# Nanobody variants against an RTX toxin-activating acyltransferase

The target was the RTX toxin-activating lysine-acyltransferase from Pseudomonadota.

Target sequence: MHFGNLEIIAPEQFDEPWNEATVFGSAVWLWMQSAVHRDAPLHTLSALLLPAIKQRQFMLASEQGTPVFYMAWMNLSAEAERRYLDNPPVCMPEADWNSGERLWISDWVAPFGHTRQLSKLVLGRLWAQRIGRHLGHRGNERGLSVKTWQGIGVLPAEARAWFATHPLLQVS

Starting nanobody, numbered sequentially along the chain: QLQLVESGGGLVQAGGSMRLSCAASRNIGFYVMGWHRQAPGKQRELVAKIKADVIFYADSVKGRFTISRDNTKNTVYLQMNSLKVEDTAVYYCAAVSWFFGEPYWGQGTQVTVSS

Predicted starting complex, target first:
Amino acid sequence: MHFGNLEIIAPEQFDEPWNEATVFGSAVWLWMQSAVHRDAPLHTLSALLLPAIKQRQFMLASEQGTPVFYMAWMNLSAEAERRYLDNPPVCMPEADWNSGERLWISDWVAPFGHTRQLSKLVLGRLWAQRIGRHLGHRGNERGLSVKTWQGIGVLPAEARAWFATHPLLQVS
Amino acid sequence: QLQLVESGGGLVQAGGSMRLSCAASRNIGFYVMGWHRQAPGKQRELVAKIKADVIFYADSVKGRFTISRDNTKNTVYLQMNSLKVEDTAVYYCAAVSWFFGEPYWGQGTQVTVSS
């Protein structure tokens, strides 16, 4: 699939041929460009990268044959969401990655500045009717917090209703 | 590599308050930070942990203890209120990388609650 000058691999959305090892290698190559990811030990990549790739829960973007963007997501049950929020991602059991209806962006790797362009594709097309969460920065604060997002086709009232019926863990 | 230094422990009367601090040697944004404690003759137990802005407490401390973090200082705090004699323990700061999984531990700080 093409989006502007980008070549997109997204097996959940498009039935085009793709190769697991090629996507894995591209994701690792992008991780090496990211200060957050580059120090991850090689032996942990089977827990950090492979579950999403094997489950088709990823998107890879390339520009003129060079990988420029990778994202992955989880479909969590309420119990798996609790484990995710309690524990480091490397400790997530493989079965949790596709265990329920609670959509979370688990990885967003855009080392060359493609976030705005890919956000348009994701929230404007691929997930136009989807609602979910991710861990991201709040304003100019340092550190991560739980953030919500919704596709362009979701009304604010619909999103509020969904989150009201799918609350996160209680915070004291 | 990641070093954790606890401070703030000591002697306190039951019903009193105390704040523990844990200074990290680098950015803690991609770590699950926590406090554990070990009383004499008992196993080390989780007291509280924080991942991003999501917080979890052991039942025995809910409503009395508050974990917080200051990412600009790479520091995690444990505010302990309404202290009980059974809170007497060595308190350890712990950090688990999102990507590595093995914990880093501080040296521990003694908290003694007298009746």
């Amino acid at each position: 699939m093409h989006f502007g000058n980008l070549e997109i691999i997204a097996p959940e959305q498009f039935d085009e041929p793709w190769n697991e090892a090629t996507v894995f290698g591209s994701a690792v190559w992008l991780w090496m460009q990211s200060a957050v990811h580059r120090d991850a030990p090689l032996h942990t990549l089977s827990a950090l990268l492979l579950p999403a790739i094997k489950q088709r829960q990823f998107m890879l973007a390339s520009e003129q044959g060079t990988p420029v963007f990778y994202m992955a997501w989880m479909n969590l049950s309420a119990e798996a969401e609790r484990r995710y929020l309690d524990n480091p991602p490397v400790c997530m059991p493989e079965a949790d990655w596709n265990s329920g209806e609670r959509l979370w962006i688990s990885d967003w790797v855009a080392p060359f500045g493609h976030t705005r362009q890919l956000s348009k594709l994701v929230l404007g097309r691929l997930w136009a009717q989807r609602i979910g969460r991710h861990l991201g920065h709040r304003g100019n604060e340092r550190g991560l917090s739980v953030k919500t997002w919704q596709g362009i086709g979701v009304l604010p009232a619909e999103a509020r209703a969904w989150f009201a019926t799918h609350p996160l863990l209680q915070v004291s | 590599q990641l070093q954790l230094v606890e401070s703030g422990g000591g002697l306190v009367q039951a019903g009193g308050s105390m704040r523990l601090s844990c200074a990290a040697s680098r950015n803690i944004g991609f770590y699950v930070m926590g406090w554990h404690r070990q009383a004499p003759g008992k196993q080390r137990e989780l007291v509280a942990k924080i991942k991003a802005d999501v917080i979890f407490y052991a039942d025995s401390v809910k409503g009395r203890f508050t974990i917080s973090r200051d990412n600009t200082k790479n520091t995690v705090y444990l505010q302990m209120n309404s202290l009980k004699v059974e809170d007497t323990a060595v308190y350890y700061c712990a950090a688990v990388s999102w990507f590595f999984g093995e914990p880093y531990w501080g040296q521990g700080t003694q908290v003694t609650v007298s009746s």

All structures and outcomes were computed predictions, not laboratory measurements.

## Round 1: V54M

V54M replaced a CDR2 valine that rested against target Leu85. With this edit, predicted engagement was severely impaired, and the starting design remained the incumbent. The variant could not be placed reliably on the target. Methionine may have been too long for a site that suited compact valine.

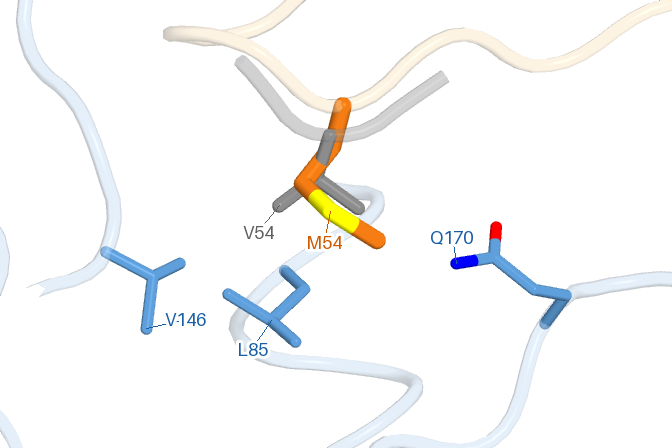
V54M near target Leu85, Val146 and Gln170, with the old side chain gray, the new one orange and target residues blue. These views use one predicted model apiece and draw its polar contacts as dashes; the text counts only contacts that most of the models share.

## Round 2: F56M and S97V

F56M changed a CDR2 residue that grazed target Asp86, and S97V a CDR3 residue that grazed target Pro88 and Val90. Against the incumbent, the variant ranked far lower for predicted binding and was dropped. No dependable binding geometry emerged, and the pairing left each edit's share unresolved.

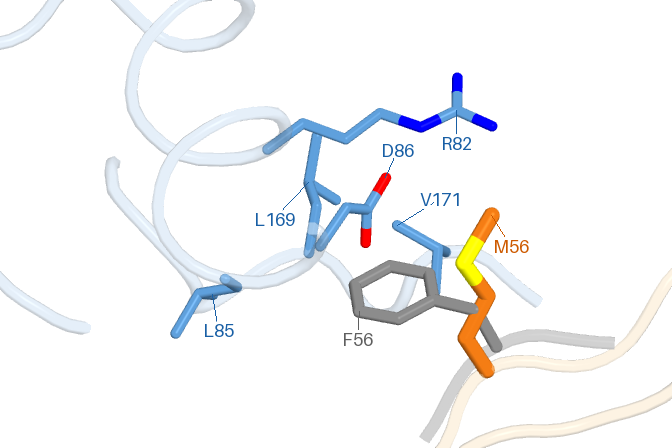
F56M near target Arg82, Leu85 and Asp86.

## Round 3: F30Y

F30Y added a hydroxyl to a CDR1 ring lying against target Val36 and Leu144. Predicted affinity went up, and the variant became the incumbent. Tyr30 kept both hydrophobic partners, so the contacts did not explain the gain, although a hydroxyl might suit a partly exposed ring edge.

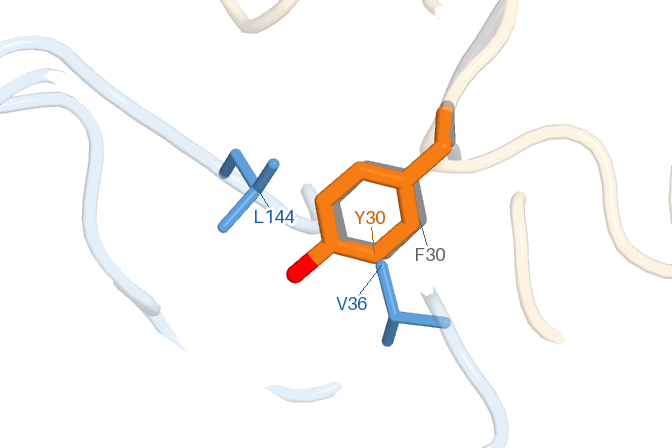
F30Y beside target Val36 and Leu144.

## Round 4: D53H and Y57N

D53H and Y57N both altered CDR2. Binder Asp53 touched target Ser145, hydrogen-bonded to the backbone of target Val146 and shared a backbone hydrogen bond with target Leu144, while binder Tyr57 only brushed target Ser172. Together, the edits appeared to disfavor modelled binding and were not kept. His53 preserved the Leu144 and Ser145 interactions but lost the Val146 bond, a plausible cost, though Y57N may also have contributed.

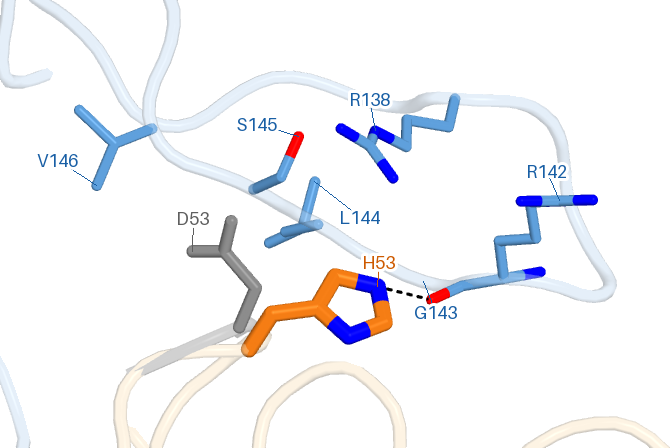
D53H near target Leu144, Ser145 and Val146.

## Round 5: F56N

F56N replaced the CDR2 ring that, in the incumbent, leaned on target Asp86. With this edit, predicted engagement was enhanced, and F56N joined F30Y in the incumbent. Asn56 hydrogen-bonded to Asp86, suggesting that a polar amide suited this acidic residue better than a nonpolar ring did.

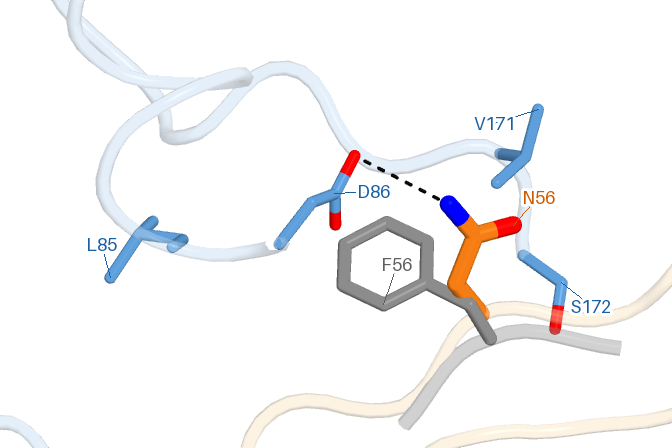
F56N near target Leu85, Asp86 and Val171.

## Round 6: K51R

K51R altered a CDR2 lysine that lay against target Leu85 and hydrogen-bonded to the backbone of target Tyr84 and Asn87. The variant ranked far below the incumbent for predicted binding and was discarded. Its placement on the target was uncertain. Since arginine preserved the charge, the site probably depended on lysine's smaller tip and bonding geometry.

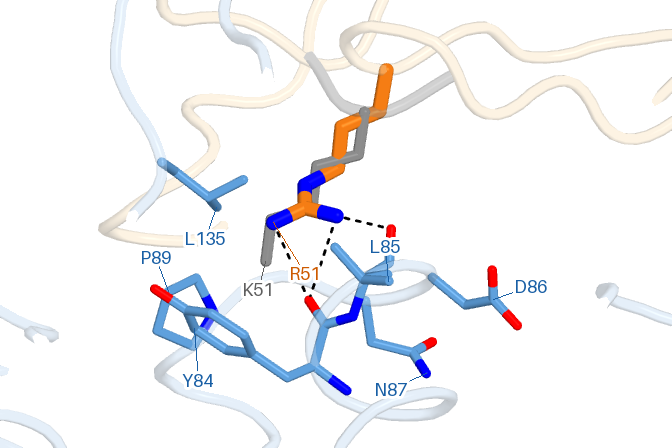
K51R near target Tyr84, Leu85 and Asn87.

## Round 7: Y30M and V96I

Y30M removed the CDR1 ring contacting target Val36 and Leu144, and V96I enlarged a CDR3 residue touching target Pro88. Predicted affinity fell sharply, so the incumbent stood. No reliable complex was obtained. Loss of the flat aromatic surface, crowding at Pro88, or both could have been responsible.

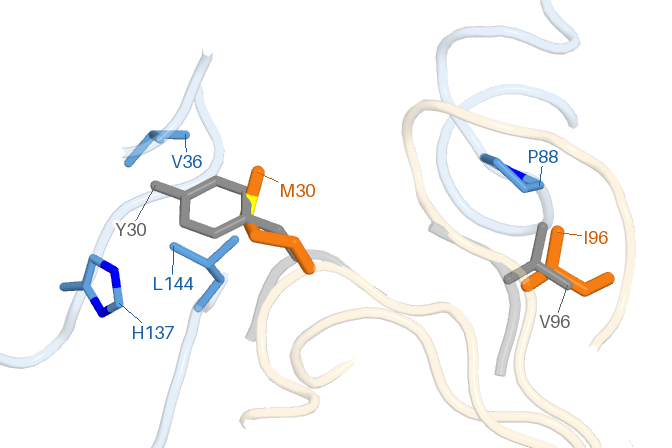
Y30M and V96I with target Val36, Pro88, His137 and Leu144.

## Round 8: K49Y and W98I

K49Y replaced a CDR2 lysine hydrogen-bonded to target Asn87 and the backbone of target Asp86. W98I replaced a CDR3 tryptophan that contacted target Pro89, Leu135 and Leu144 and paired backbones with target Val90. Taken together, the edits strongly disfavored modelled binding and were rejected.

Binder Tyr49 kept the Asp86 interactions without the Asn87 bond, and binder Ile98 reached only the two leucines. The nanobody shifted, gaining some contacts but losing both hydrogen bonds from its Asp53 and the contact from its Val54. Either original residue may have helped set its orientation.

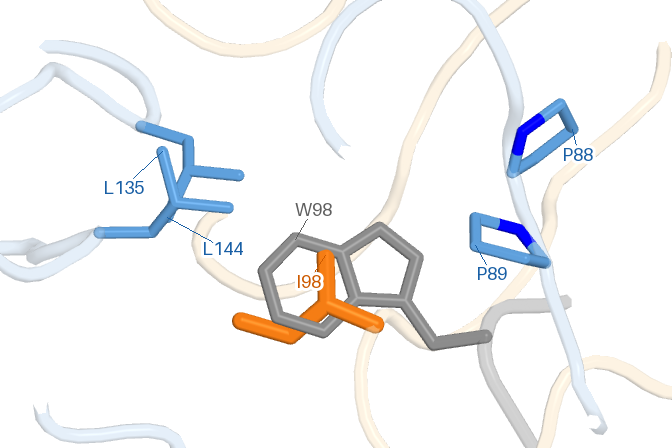
W98I among target Pro88, Pro89, Leu135 and Leu144.

## Round 9: A52F

A52F enlarged a CDR2 alanine that touched target Leu144. With this edit, expected engagement was greatly impaired, and the incumbent was retained. Phe52 reached target Leu85, Leu135, Leu144 and Val171, but the nanobody moved, separating its Val32 from target Pro88 and its Lys49 from target Asp86. The ring probably made room for itself at the expense of more useful contacts.

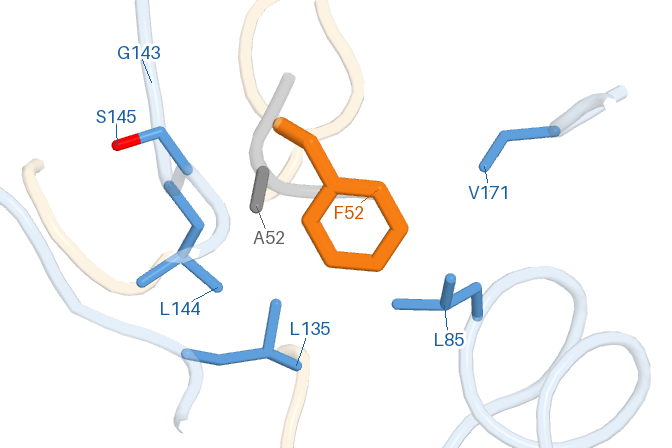
A52F among target Leu85, Leu135, Leu144 and Val171.

## Round 10: D53R and F99Y

D53R reversed the charge of the CDR2 residue bound along target Leu144 to Val146. F99Y altered a CDR3 residue nestled among target Trp31, Val36, His37, Ala40 and Leu48, with its backbone hydrogen-bonded to target Thr44. Against the incumbent, the variant ranked far lower for predicted binding and was set aside. Its position was unresolved. Arginine may have disrupted the Val146 bond, or the hydroxyl may have fitted poorly in a largely nonpolar pocket.

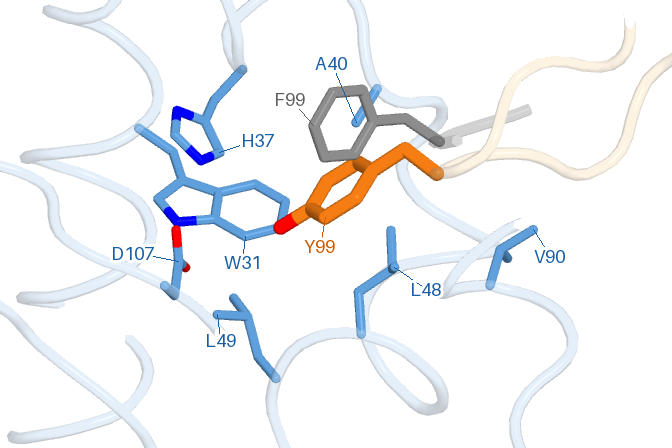
F99Y, overlaid on the earlier design's pose, near target Trp31, His37, Ala40 and Leu48.

## Round 11: F99I

F99I changed only the CDR3 ring in that pocket, next to target Val36, His37 and Leu48. Predicted affinity dropped steeply, and binder Phe99 stayed. No trustworthy arrangement was found. Hydrophobicity alone seemed insufficient, perhaps because branched isoleucine could not fill the space of a flat ring.

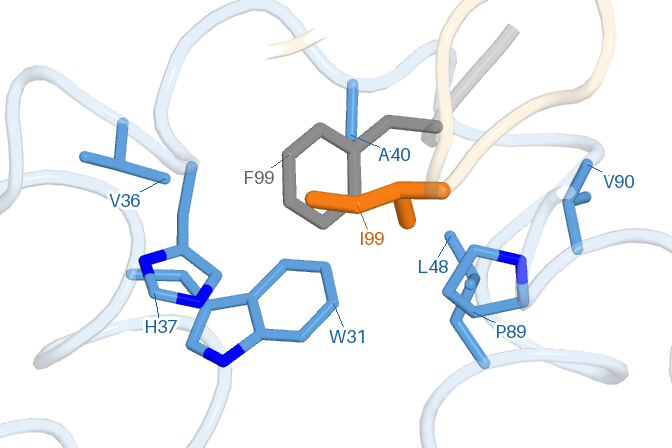
F99I, overlaid on the earlier design's pose, near target Trp31, Val36, His37 and Leu48.

## Round 12: V32N

V32N replaced a CDR1 valine resting on target Pro88. On its own, it appeared to disfavor modelled binding strongly and was not adopted. The new contacts could not be assigned with confidence, but a polar amide was probably a poor partner for proline's nonpolar ring.

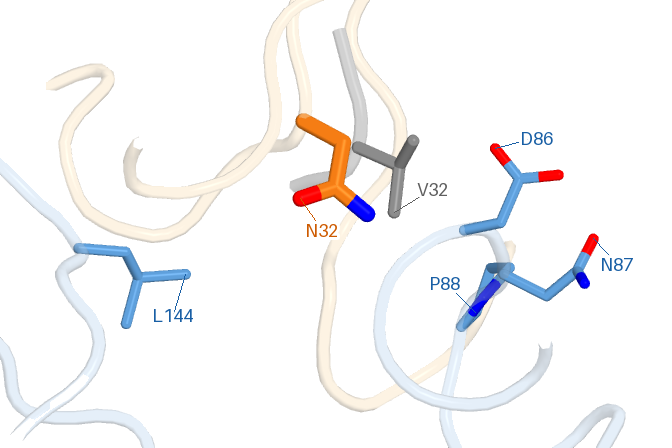
V32N near target Asp86, Asn87 and Pro88.

## Round 13: I55T and F100S

I55T changed a CDR2 residue that skimmed target Gln170, and F100S removed a CDR3 ring lying across target Asp39, Ala40 and Pro41. With both edits, predicted engagement was enhanced, and both entered the incumbent.

Binder Thr55 still skimmed Gln170, and binder Ser100 kept only Pro41. Elsewhere, binder Val32 gained contact with target Asn87, and framework Asn71 with target Gly143. Smaller, polar side chains may have let the nanobody settle more closely, but neither edit could be credited alone.

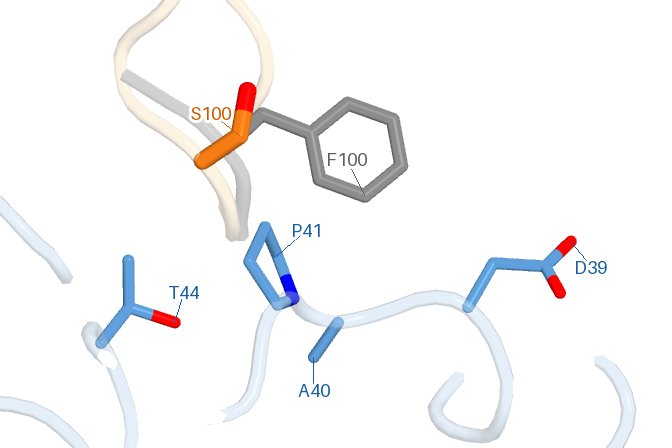
F100S near target Asp39, Ala40, Pro41 and Thr44.

## Round 14: S97I

S97I enlarged the CDR3 serine that lightly touched target Pro88 and Val90. The variant ranked far below the incumbent for predicted binding and was dropped. Ile97 only grazed Pro88, while its neighbors rearranged: binder Trp98 left target Leu135 and Leu144 for target Trp31, His37 and Ala40, and binder Phe99 lost target Val36. Serine probably supported the loop's shape, which would also fit round 2.

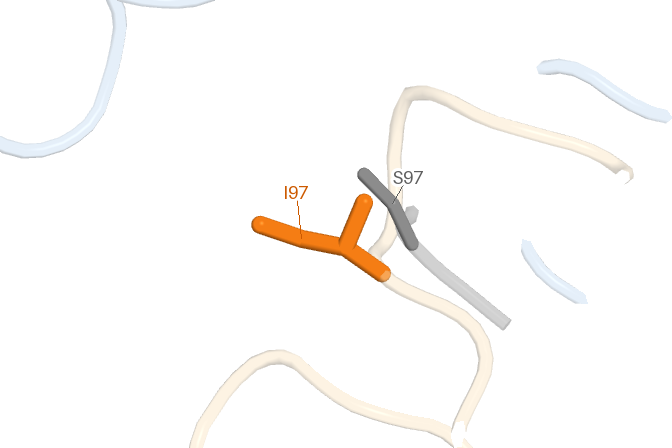
S97I, with no target residue close enough to be drawn.

## Round 15: K51L and S97R

K51L removed the CDR2 amine bonded to the backbone of target Tyr84 and Asn87, and S97R replaced the CDR3 serine beside target Pro88 and Val90. Predicted affinity fell markedly, leaving the incumbent unchanged. The complex could not be modelled with confidence. Lost hydrogen bonds and a distorted CDR3 were both plausible causes, given rounds 6 and 14.

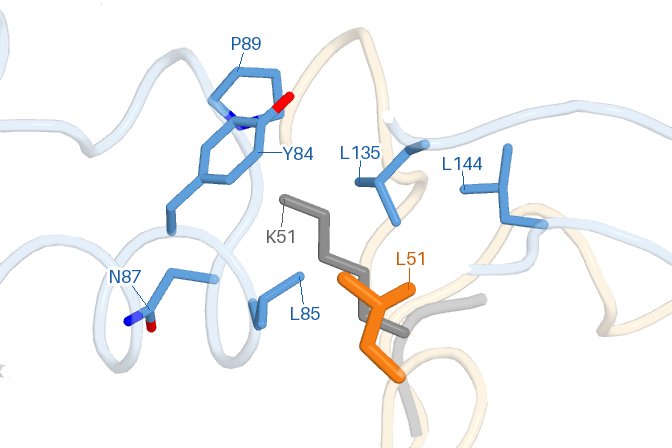
K51L near target Tyr84, Leu85 and Asn87.

## F30Y, I55T, F56N and F100S combined

The best design carried these four edits, had a confidently modelled interface and ranked far above the start for predicted binding.

Final sequence: QLQLVESGGGLVQAGGSMRLSCAASRNIGYYVMGWHRQAPGKQRELVAKIKADVTNYADSVKGRFTISRDNTKNTVYLQMNSLKVEDTAVYYCAAVSWFSGEPYWGQGTQVTVSS

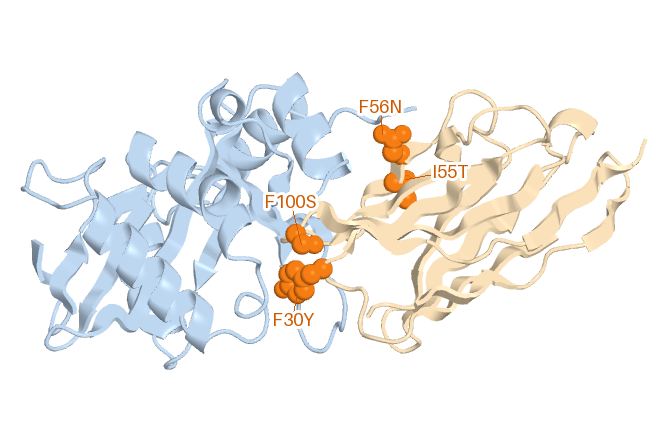
The final complex, with the target pale blue, the binder pale orange and side chains that differ from the start as orange spheres.

## What the predictions favored

The predictions favored aromatic binder residues on the target's hydrophobic surfaces: Tyr30 on target Val36 and Leu144, Trp98 across target Pro89, Leu135 and Leu144, and Phe99 in the pocket around target Ala40 and Leu48. The target stretch from Tyr84 to Asn87 suited hydrogen-bond donors, supplied by binder Lys49, Lys51 and Asn56, while binder Asp53 engaged the target backbone at Val146. Compact side chains were preferred at binder Val32, Ala52, Val54, Val96 and Ser97, and small polar ones at positions 55 and 100. The evidence for binder positions 49, 53, 55, 96, 98 and 100 came only from paired edits.

The predictions argued against added bulk at binder positions 52, 54 and 97, a polar amide at 32, and even seemingly mild exchanges such as K51R and F99I. Extra contacts brought no predicted benefit when they displaced the residues carrying the interface.